# Nanobody mutations against an Actinomycetes helix-turn-helix transcriptional regulator

Target sequence: MSTTVEPLTVTARRWAHGWELIISEDDATQVRSLAHARQQVRDYLDTIDPDTDHSEVEIRLIPEEGADQIEQARRARQEAEAAEAQAAQAIREVVADLRHRRGYSITDTAALLGLSRGRISQLEQARSRAA

Starting nanobody (VHH): QVQLVESGGGLVQAGGSLRLSCAASGSNFSIIVMGWYRQAPGKQRELVAVINNKGKTNYADSVEGRSTISSDNAKNTVYLQLSSLKPEDTAVYYCNAKIRDYDSGGEKERYWGQGTQVTVSS

The two are predicted to dock like this:
């Protein structure tokens, strides 16, 4: 039913003894290590807002410093993953066209695409898992 | 309207203990969560501890093991016991409550106390 739920953005502010986790103007909590930040935020939310289920809330940690660089890297990674998925689909479609519609051998298909014969076989197998 | 009244602050020697109290008063409300935040000069307000109406608590790491928050639900009052106090605990301690206001149709509202000074000397 629901598609994407907007993640809860939590600002991580470094201070002398750990990290302040700022959720909103009136809501903050703390950890010594960011490894535990998401659980600490969920525990805090469960405490201050007990009528809402927070177990599935996506928490996005944004540091006060370096946030722009981290965001830029995250976006670049997402774009690369999407491009890889598109390329994988395009290659499977080309292999299917050459092998089955045009009737080219595995050897000739591999030569045309610059791939190994084993790779062509793998791409044909992965076709049955596309859904 | 709901009013929060803090008490129990003051001057204490390092290594000592202090008990803060905060009572919520007003008409036709119920407490969802109450607790304590603190602010030292030149610093931002930070969490100390909160407790909700089901007894669940959350503590800042800075006071973990040195603080206990508790509530008396019949009196709409929360208590913060601080022990092993250090000079860096010096701050104004603010009570905060999230309440359901039945005079406003059950809307959730937040209130802050005026603050109570805690000073820890060495």
């Amino acid at each position: 039913m629901s598609t994407t739920v907007e993640p809860l953005t939590v600002t991580a502010r470094r201070w002398a003894h750990g990290w302040e986790l700022i959720i909103s103007e009136d809501d903050a909590t703390q950890v010594r290590s960011l490894a535990h930040a998401r659980q600490q935020v969920r525990d805090y939310l469960d405490t201050i807002d007990p009528d809402t289920d927070h177990s599935e809330v996506e928490i996005r940690l944004i540091p006060e410093e370096g946030a722009d660089q981290i965001e830029q890297a995250r976006r670049a990674r997402q774009e690369a993953e999407a491009a890889e998925a598109q390329a994988a689909q395009a290659i499977r479609e080309v292999v299917a066209d050459l092998r089955h519609r045009r009737g080219y051998s595995i050897t000739d298909t591999a030569a045309l695409l610059g791939l190994s014969r084993g790779r062509i076989s793998q791409l044909e197998q992965a076709r049955s898992r596309a859904a | 309207q709901v009013q929060l009244v803090e008490s129990g602050g003051g001057l204490v020697q390092a290594g000592g203990s202090l008990r803060l109290s905060c009572a919520a008063s007003g008409s036709n409300f119920s407490i969802i969560v109450m607790g304590w935040y603190r602010q030292a000069p030149g610093k931002q307000r930070e969490l100390v501890a909160v407790i909700n109406n089901k007894g669940k608590t959350n503590y800042a790491d800075s006071v973990e093991g040195r603080s206990t928050i508790s509530s008396d639900n019949a009196k709409n009052t929360v208590y913060l016991q601080l022990s092993s106090l250090k000079p860096e605990d010096t701050a104004v301690y603010y009570c905060n409550a999230k309440i359901r206001d039945y005079d406003s149709g059950g809307e959730k509202e937040r209130y802050w106390g005026q603050g109570t000074q805690v000073t820890v000397s060495s």

The site on this regulator spans a helix (Gln40, Asp43, Tyr44, Thr47, Ile48), the following loop (Pro50, Asp51), and a neighboring stretch from Asp26 to Arg32. The binder meets it through framework residues as well as its CDR loops. Numbering is sequential along each chain and follows no antibody scheme. All structures and binding outcomes are in silico predictions, not measurements. Each candidate is built on the running best and compared with it.

## CDR2 and its surroundings

Candidate 1 combines Asn52Asp/Lys56His/Thr57Gly in CDR2 with Arg110Tyr in CDR3 and is computed to be unfavorable. Originally, binder Asn52 and Lys56 lie against target Thr47, and binder Arg110 pairs with target Asp27. The variant cannot be placed reliably, and no single mutation can be blamed.

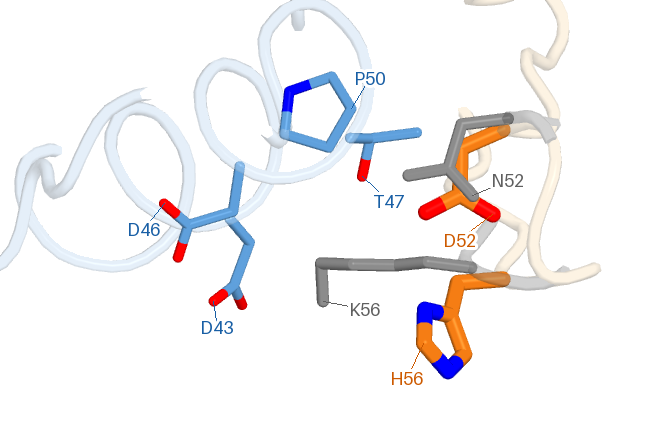
Asn52Asp and Lys56His overlaid on the earlier pose near target Asp43, Asp46, Thr47 and Pro50, with old side chains gray, new ones orange and target residues blue. Here and below, any dashes link polar atoms that lie close in one sampled model; a bond that most other predictions lack is treated as absent in the text.

Asn58Leu, in CDR2, leaves predicted binding about the same. Leucine gives up hydrogen bonds to target Thr29 and Gln40 but extends the packing on Tyr44 and Thr47 to Asp43, which may compensate. The mutation is not kept.

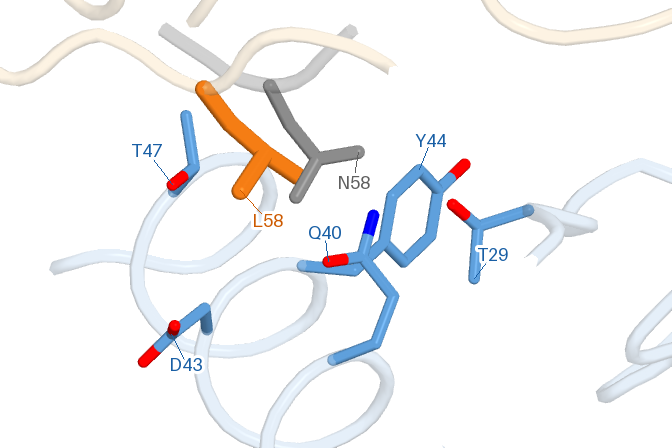
Asn58Leu with target Thr29, Gln40, Asp43, Tyr44 and Thr47.

For Lys98Arg, in CDR3, the computed effect is neutral. Arginine retains the hydrogen bond to the backbone of target Ile48 and adds a salt bridge to Asp49, without evident benefit. Lysine stays.

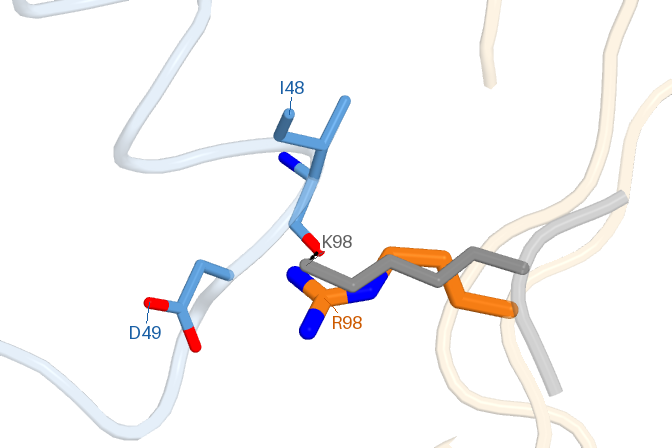
Lys98Arg with target Ile48 and Asp49.

Tyr59Val, in CDR2, also makes little predicted difference and is set aside. Tyrosine only grazes target Gln40, and valine makes no lasting contact.

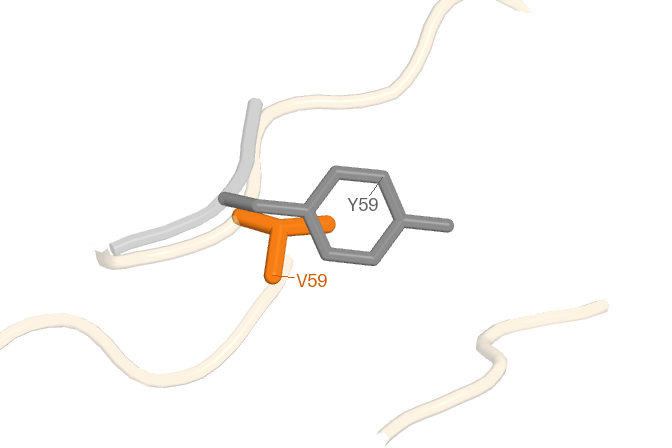
Tyr59Val, with no target residue close enough to show.

Ile32Phe/Val33Ile/Asn53Arg/Asn58Ser, spanning CDR1 and CDR2, is predicted to diminish binding. It replaces binder residues that rest on target Pro50 and Ile48, along with the asparagine that bonds to Thr29 and Gln40. The resulting pose is too uncertain to explain the loss.

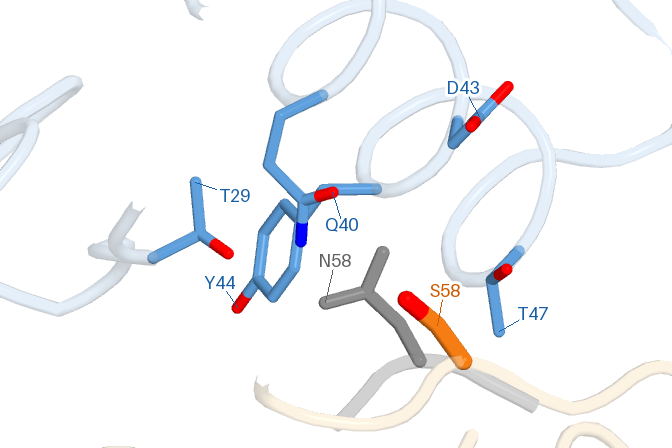
Asn58Ser with target Thr29, Gln40, Asp43, Tyr44 and Thr47.

Asn58Tyr is predicted to boost binding and becomes the running best. Like asparagine, tyrosine hydrogen-bonds to target Thr29 and Gln40, but it also packs against both, as well as Asp43, Tyr44 and Thr47. Broad packing together with polar bonding, which leucine cannot offer, probably accounts for the gain. In the framework, binder Leu47 and Asp61 gain backbone hydrogen bonds to target Gln30, while Tyr37 and Glu46 of the binder lose their hydrogen bonds.

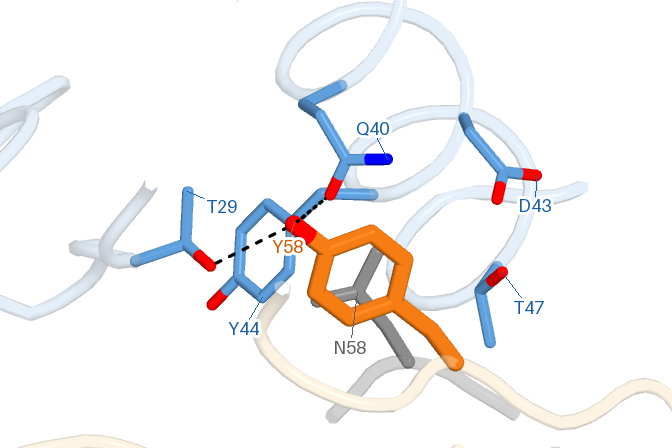
Asn58Tyr with target Thr29, Gln40, Asp43, Tyr44 and Thr47.

## The acidic patch and the helix face

Arg110His, in CDR3, is computed to be strongly unfavorable. The arginine packs on target Asp26 and forms a salt bridge with Asp27. Histidine is shorter and mostly uncharged, so it may fail to hold this acidic pair, although no dependable pose emerges to confirm this.

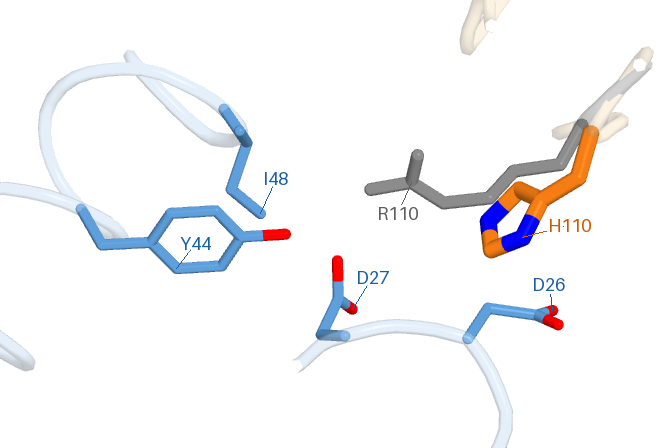
Arg110His overlaid on the earlier pose near target Asp26, Asp27, Tyr44 and Ile48.

Val50Met, in CDR2, is computed to be favorable and joins Tyr58 in the running best. Valine reaches only target Thr47, whereas the longer, flexible methionine also covers Tyr44 and Ile48, plausibly filling this hydrophobic face better. Nearby, binder Lys54 now packs on target Pro50, and binder Lys56 gains a hydrogen bond to target Thr47.

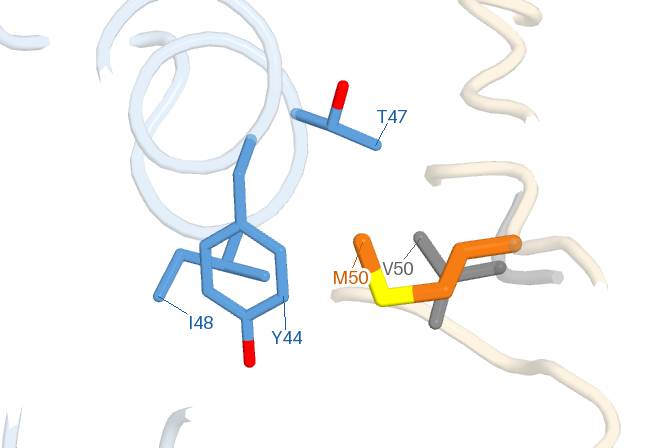
Val50Met with target Tyr44, Thr47 and Ile48.

With Tyr59Ile, predicted binding diminishes. Both side chains merely brush target Gln40, so the effect is probably indirect: neighboring binder Tyr58 stops packing on target Thr29 and Gln40, and binder Asp61 loses its backbone bond to target Gln30. Valine, also β-branched, was tolerated on the starting design, so the cost may depend on having Tyr58 next door.

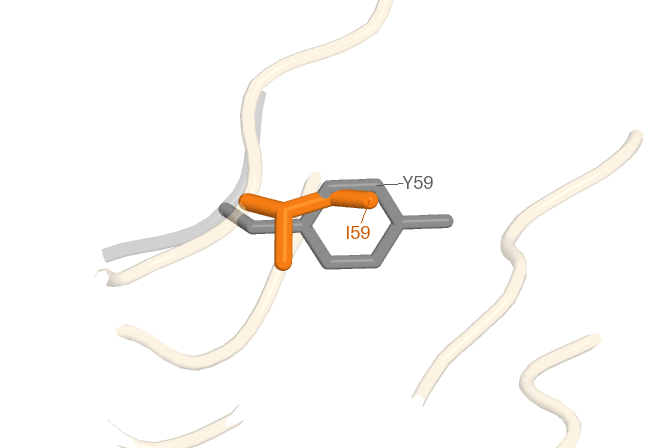
Tyr59Ile, with no target residue within drawing range.

Arg110His, now on the Met50 background, is predicted to diminish binding. Here arginine bonds to the target's Asp26 backbone, Asp27 and Tyr44, while histidine only skims Asp26. Leaving the acidic patch without these bonds is the likely cost.

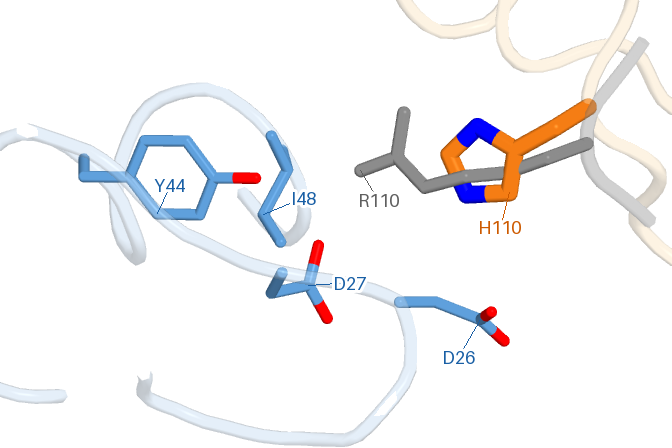
Arg110His with target Asp26, Asp27, Tyr44 and Ile48.

## Basic residues of CDR2

Lys54Asn is predicted to diminish binding sharply. Lysine lies across target Pro50 and forms a salt bridge with Asp51, whereas short, neutral asparagine hardly reaches the proline. Binder Lys56 also loses its bonds to target Asp43 and Thr47, suggesting that the disruption spreads along the loop.

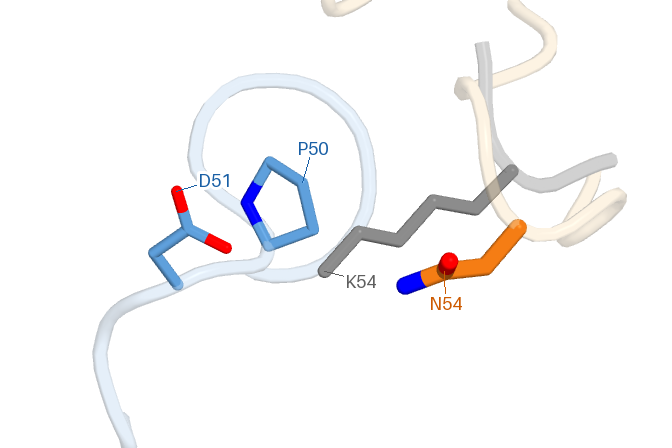
Lys54Asn with target Pro50 and Asp51.

The computed effect of Lys56Ser is unfavorable. Lysine pairs with target Asp43, packs on Asp46 and Thr47, and hydrogen-bonds to Thr47. Serine keeps only a faint contact with Thr47, apparently being too short for this stretch of helix.

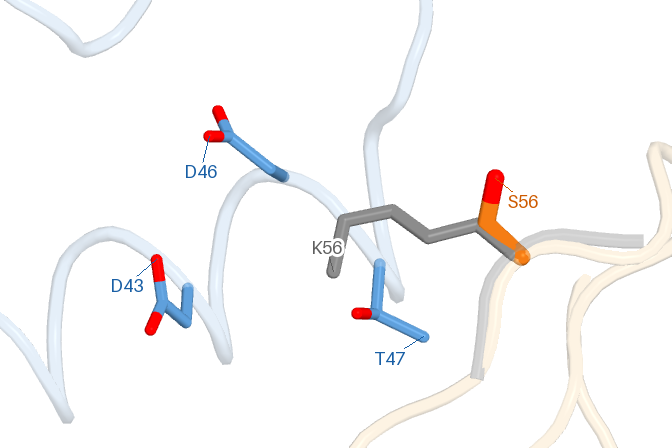
Lys56Ser with target Asp43, Asp46 and Thr47.

Lys54Arg is computed to be neutral and is not adopted. Arginine reproduces the packing on target Pro50 and the salt bridge to Asp51. Together with the asparagine result, this suggests that length and positive charge are what matter here.

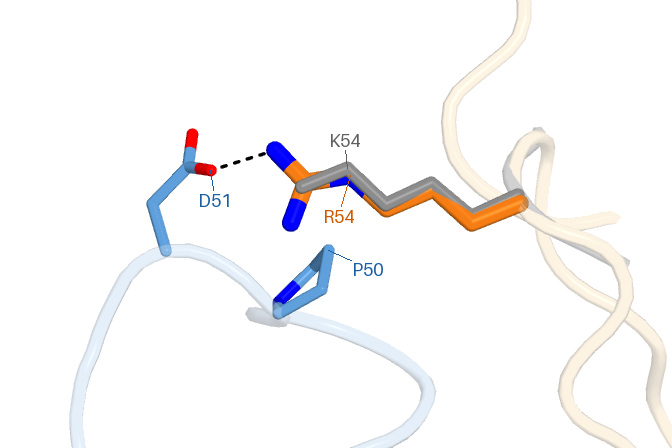
Lys54Arg with target Pro50 and Asp51.

## Around target Asp27 and Tyr44

Arg110Phe is computed to be highly unfavorable. Phenylalanine makes only marginal contact with target Asp26 and Asp27, and its nonpolar ring cannot replace arginine's salt bridge or hydrogen bonds. Binder Tyr58 and Asp61 also lose hydrogen bonds to target Gln40.

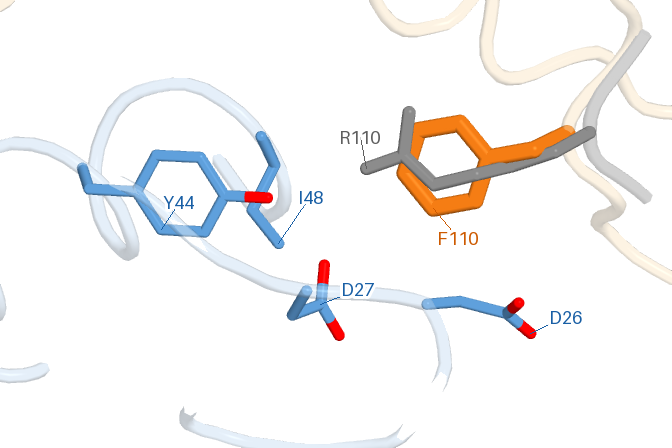
Arg110Phe with target Asp26, Asp27, Tyr44 and Ile48.

The CDR2 set Met50Val/Lys56Asn/Thr57Ile/Tyr58Phe is predicted to diminish binding greatly. Valine withdraws from target Tyr44 and Ile48, and asparagine loses lysine's bonds to target Asp43 and Thr47. Phenylalanine keeps most of the ring's packing but lacks the hydroxyl that can bond to target Thr29 and Gln40. Binder position 57 remains peripheral. Several losses probably add up, but their shares cannot be separated.

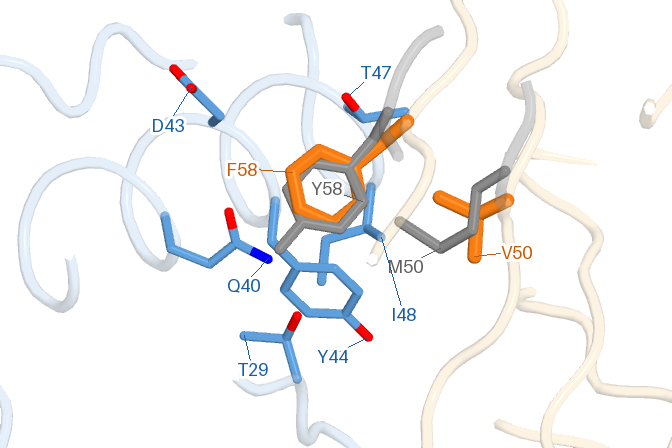
Tyr58Phe and Met50Val with target Thr29, Gln40, Asp43, Tyr44, Thr47 and Ile48.

Ile32Arg/Lys54Arg/Lys98Arg/Arg110His, spread over all three CDRs, is predicted to boost binding, and the whole set enters the running best. Binder Arg98 takes over the former role of Arg110, forming a salt bridge with target Asp27 and hydrogen bonds to Tyr44 and the Asp26 backbone, while also packing on Ile48. Binder His110 now packs on target Asp26 and bonds to its backbone. Binder Arg54 keeps lysine's contacts, and position 32 still scarcely meets target Ile48.

The handover may explain why histidine is tolerated here after being unfavorable alone. Lys54Arg and Lys98Arg were each neutral when tried singly, and Ile32Arg is untested alone, so the gain can be credited only to the combination.

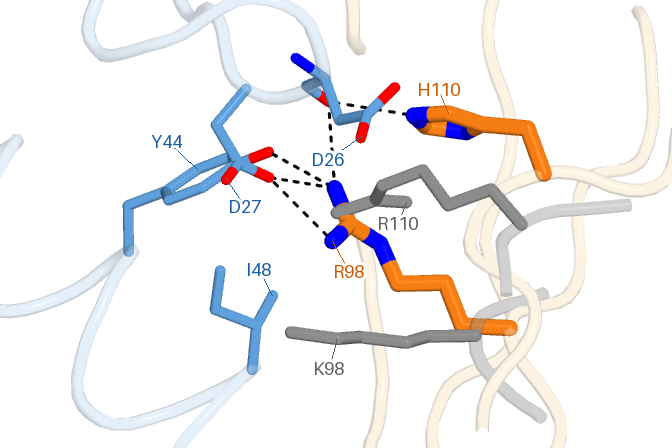
Arg110His and Lys98Arg with target Asp26, Asp27, Tyr44 and Ile48.

His110Tyr is computed to be unfavorable. Tyrosine still packs on target Asp26, but neither it nor binder Arg98 hydrogen-bonds to that residue's backbone any longer. The larger ring may disturb their shared arrangement, and histidine is retained.

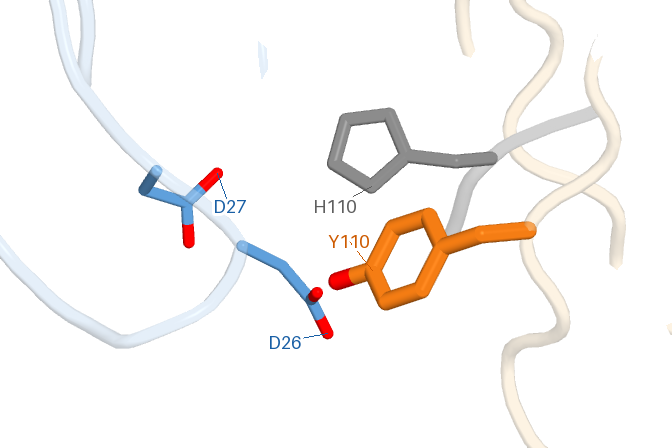
His110Tyr with target Asp26 and Asp27.

## The complete interface

The best design overall carries Ile32Arg/Val50Met/Lys54Arg/Asn58Tyr/Lys98Arg/Arg110His. Its predicted binding is far better than that of the starting nanobody, and its interface is modelled with confidence.

Final sequence: QVQLVESGGGLVQAGGSLRLSCAASGSNFSIRVMGWYRQAPGKQRELVAMINNRGKTYYADSVEGRSTISSDNAKNTVYLQLSSLKPEDTAVYYCNARIRDYDSGGEKEHYWGQGTQVTVSS

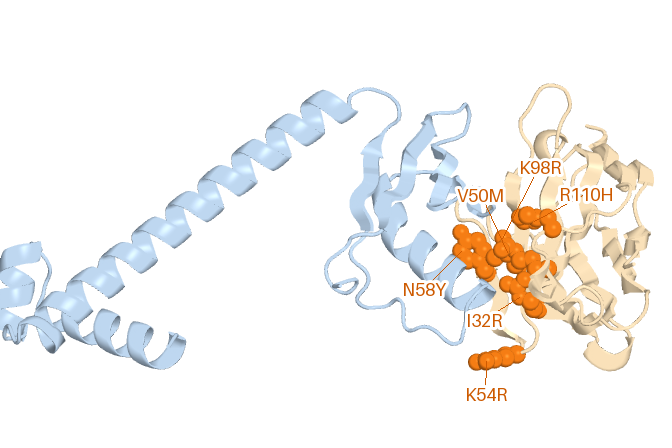
The final complex, with the target pale blue, the binder pale orange and side chains that differ from the start as orange spheres.

Against the target helix, the predictions favor a long hydrophobic side chain such as methionine at binder position 50, covering target Tyr44, Thr47 and Ile48. At position 58 they favor tyrosine, which packs broadly while bonding to target Thr29 and Gln40. Long, basic side chains suit the acidic rim: lysine or arginine at binder position 54 for target Pro50 and Asp51, and lysine at 56 alongside target Asp43, Asp46 and Thr47.

The patch at target Asp26 and Asp27 appears to need an arginine, supplied from binder position 110, or from 98 with histidine at 110. Framework residues Leu47, Asp61 and Ser62 hold the target's Gln30 to Arg32 segment in the final model, though none was varied.

The predictions argue against short, neutral side chains at binder positions 54 and 56, phenylalanine or tyrosine at 110, isoleucine at 59 beside Tyr58, and removing Arg110 without another arginine to take its place.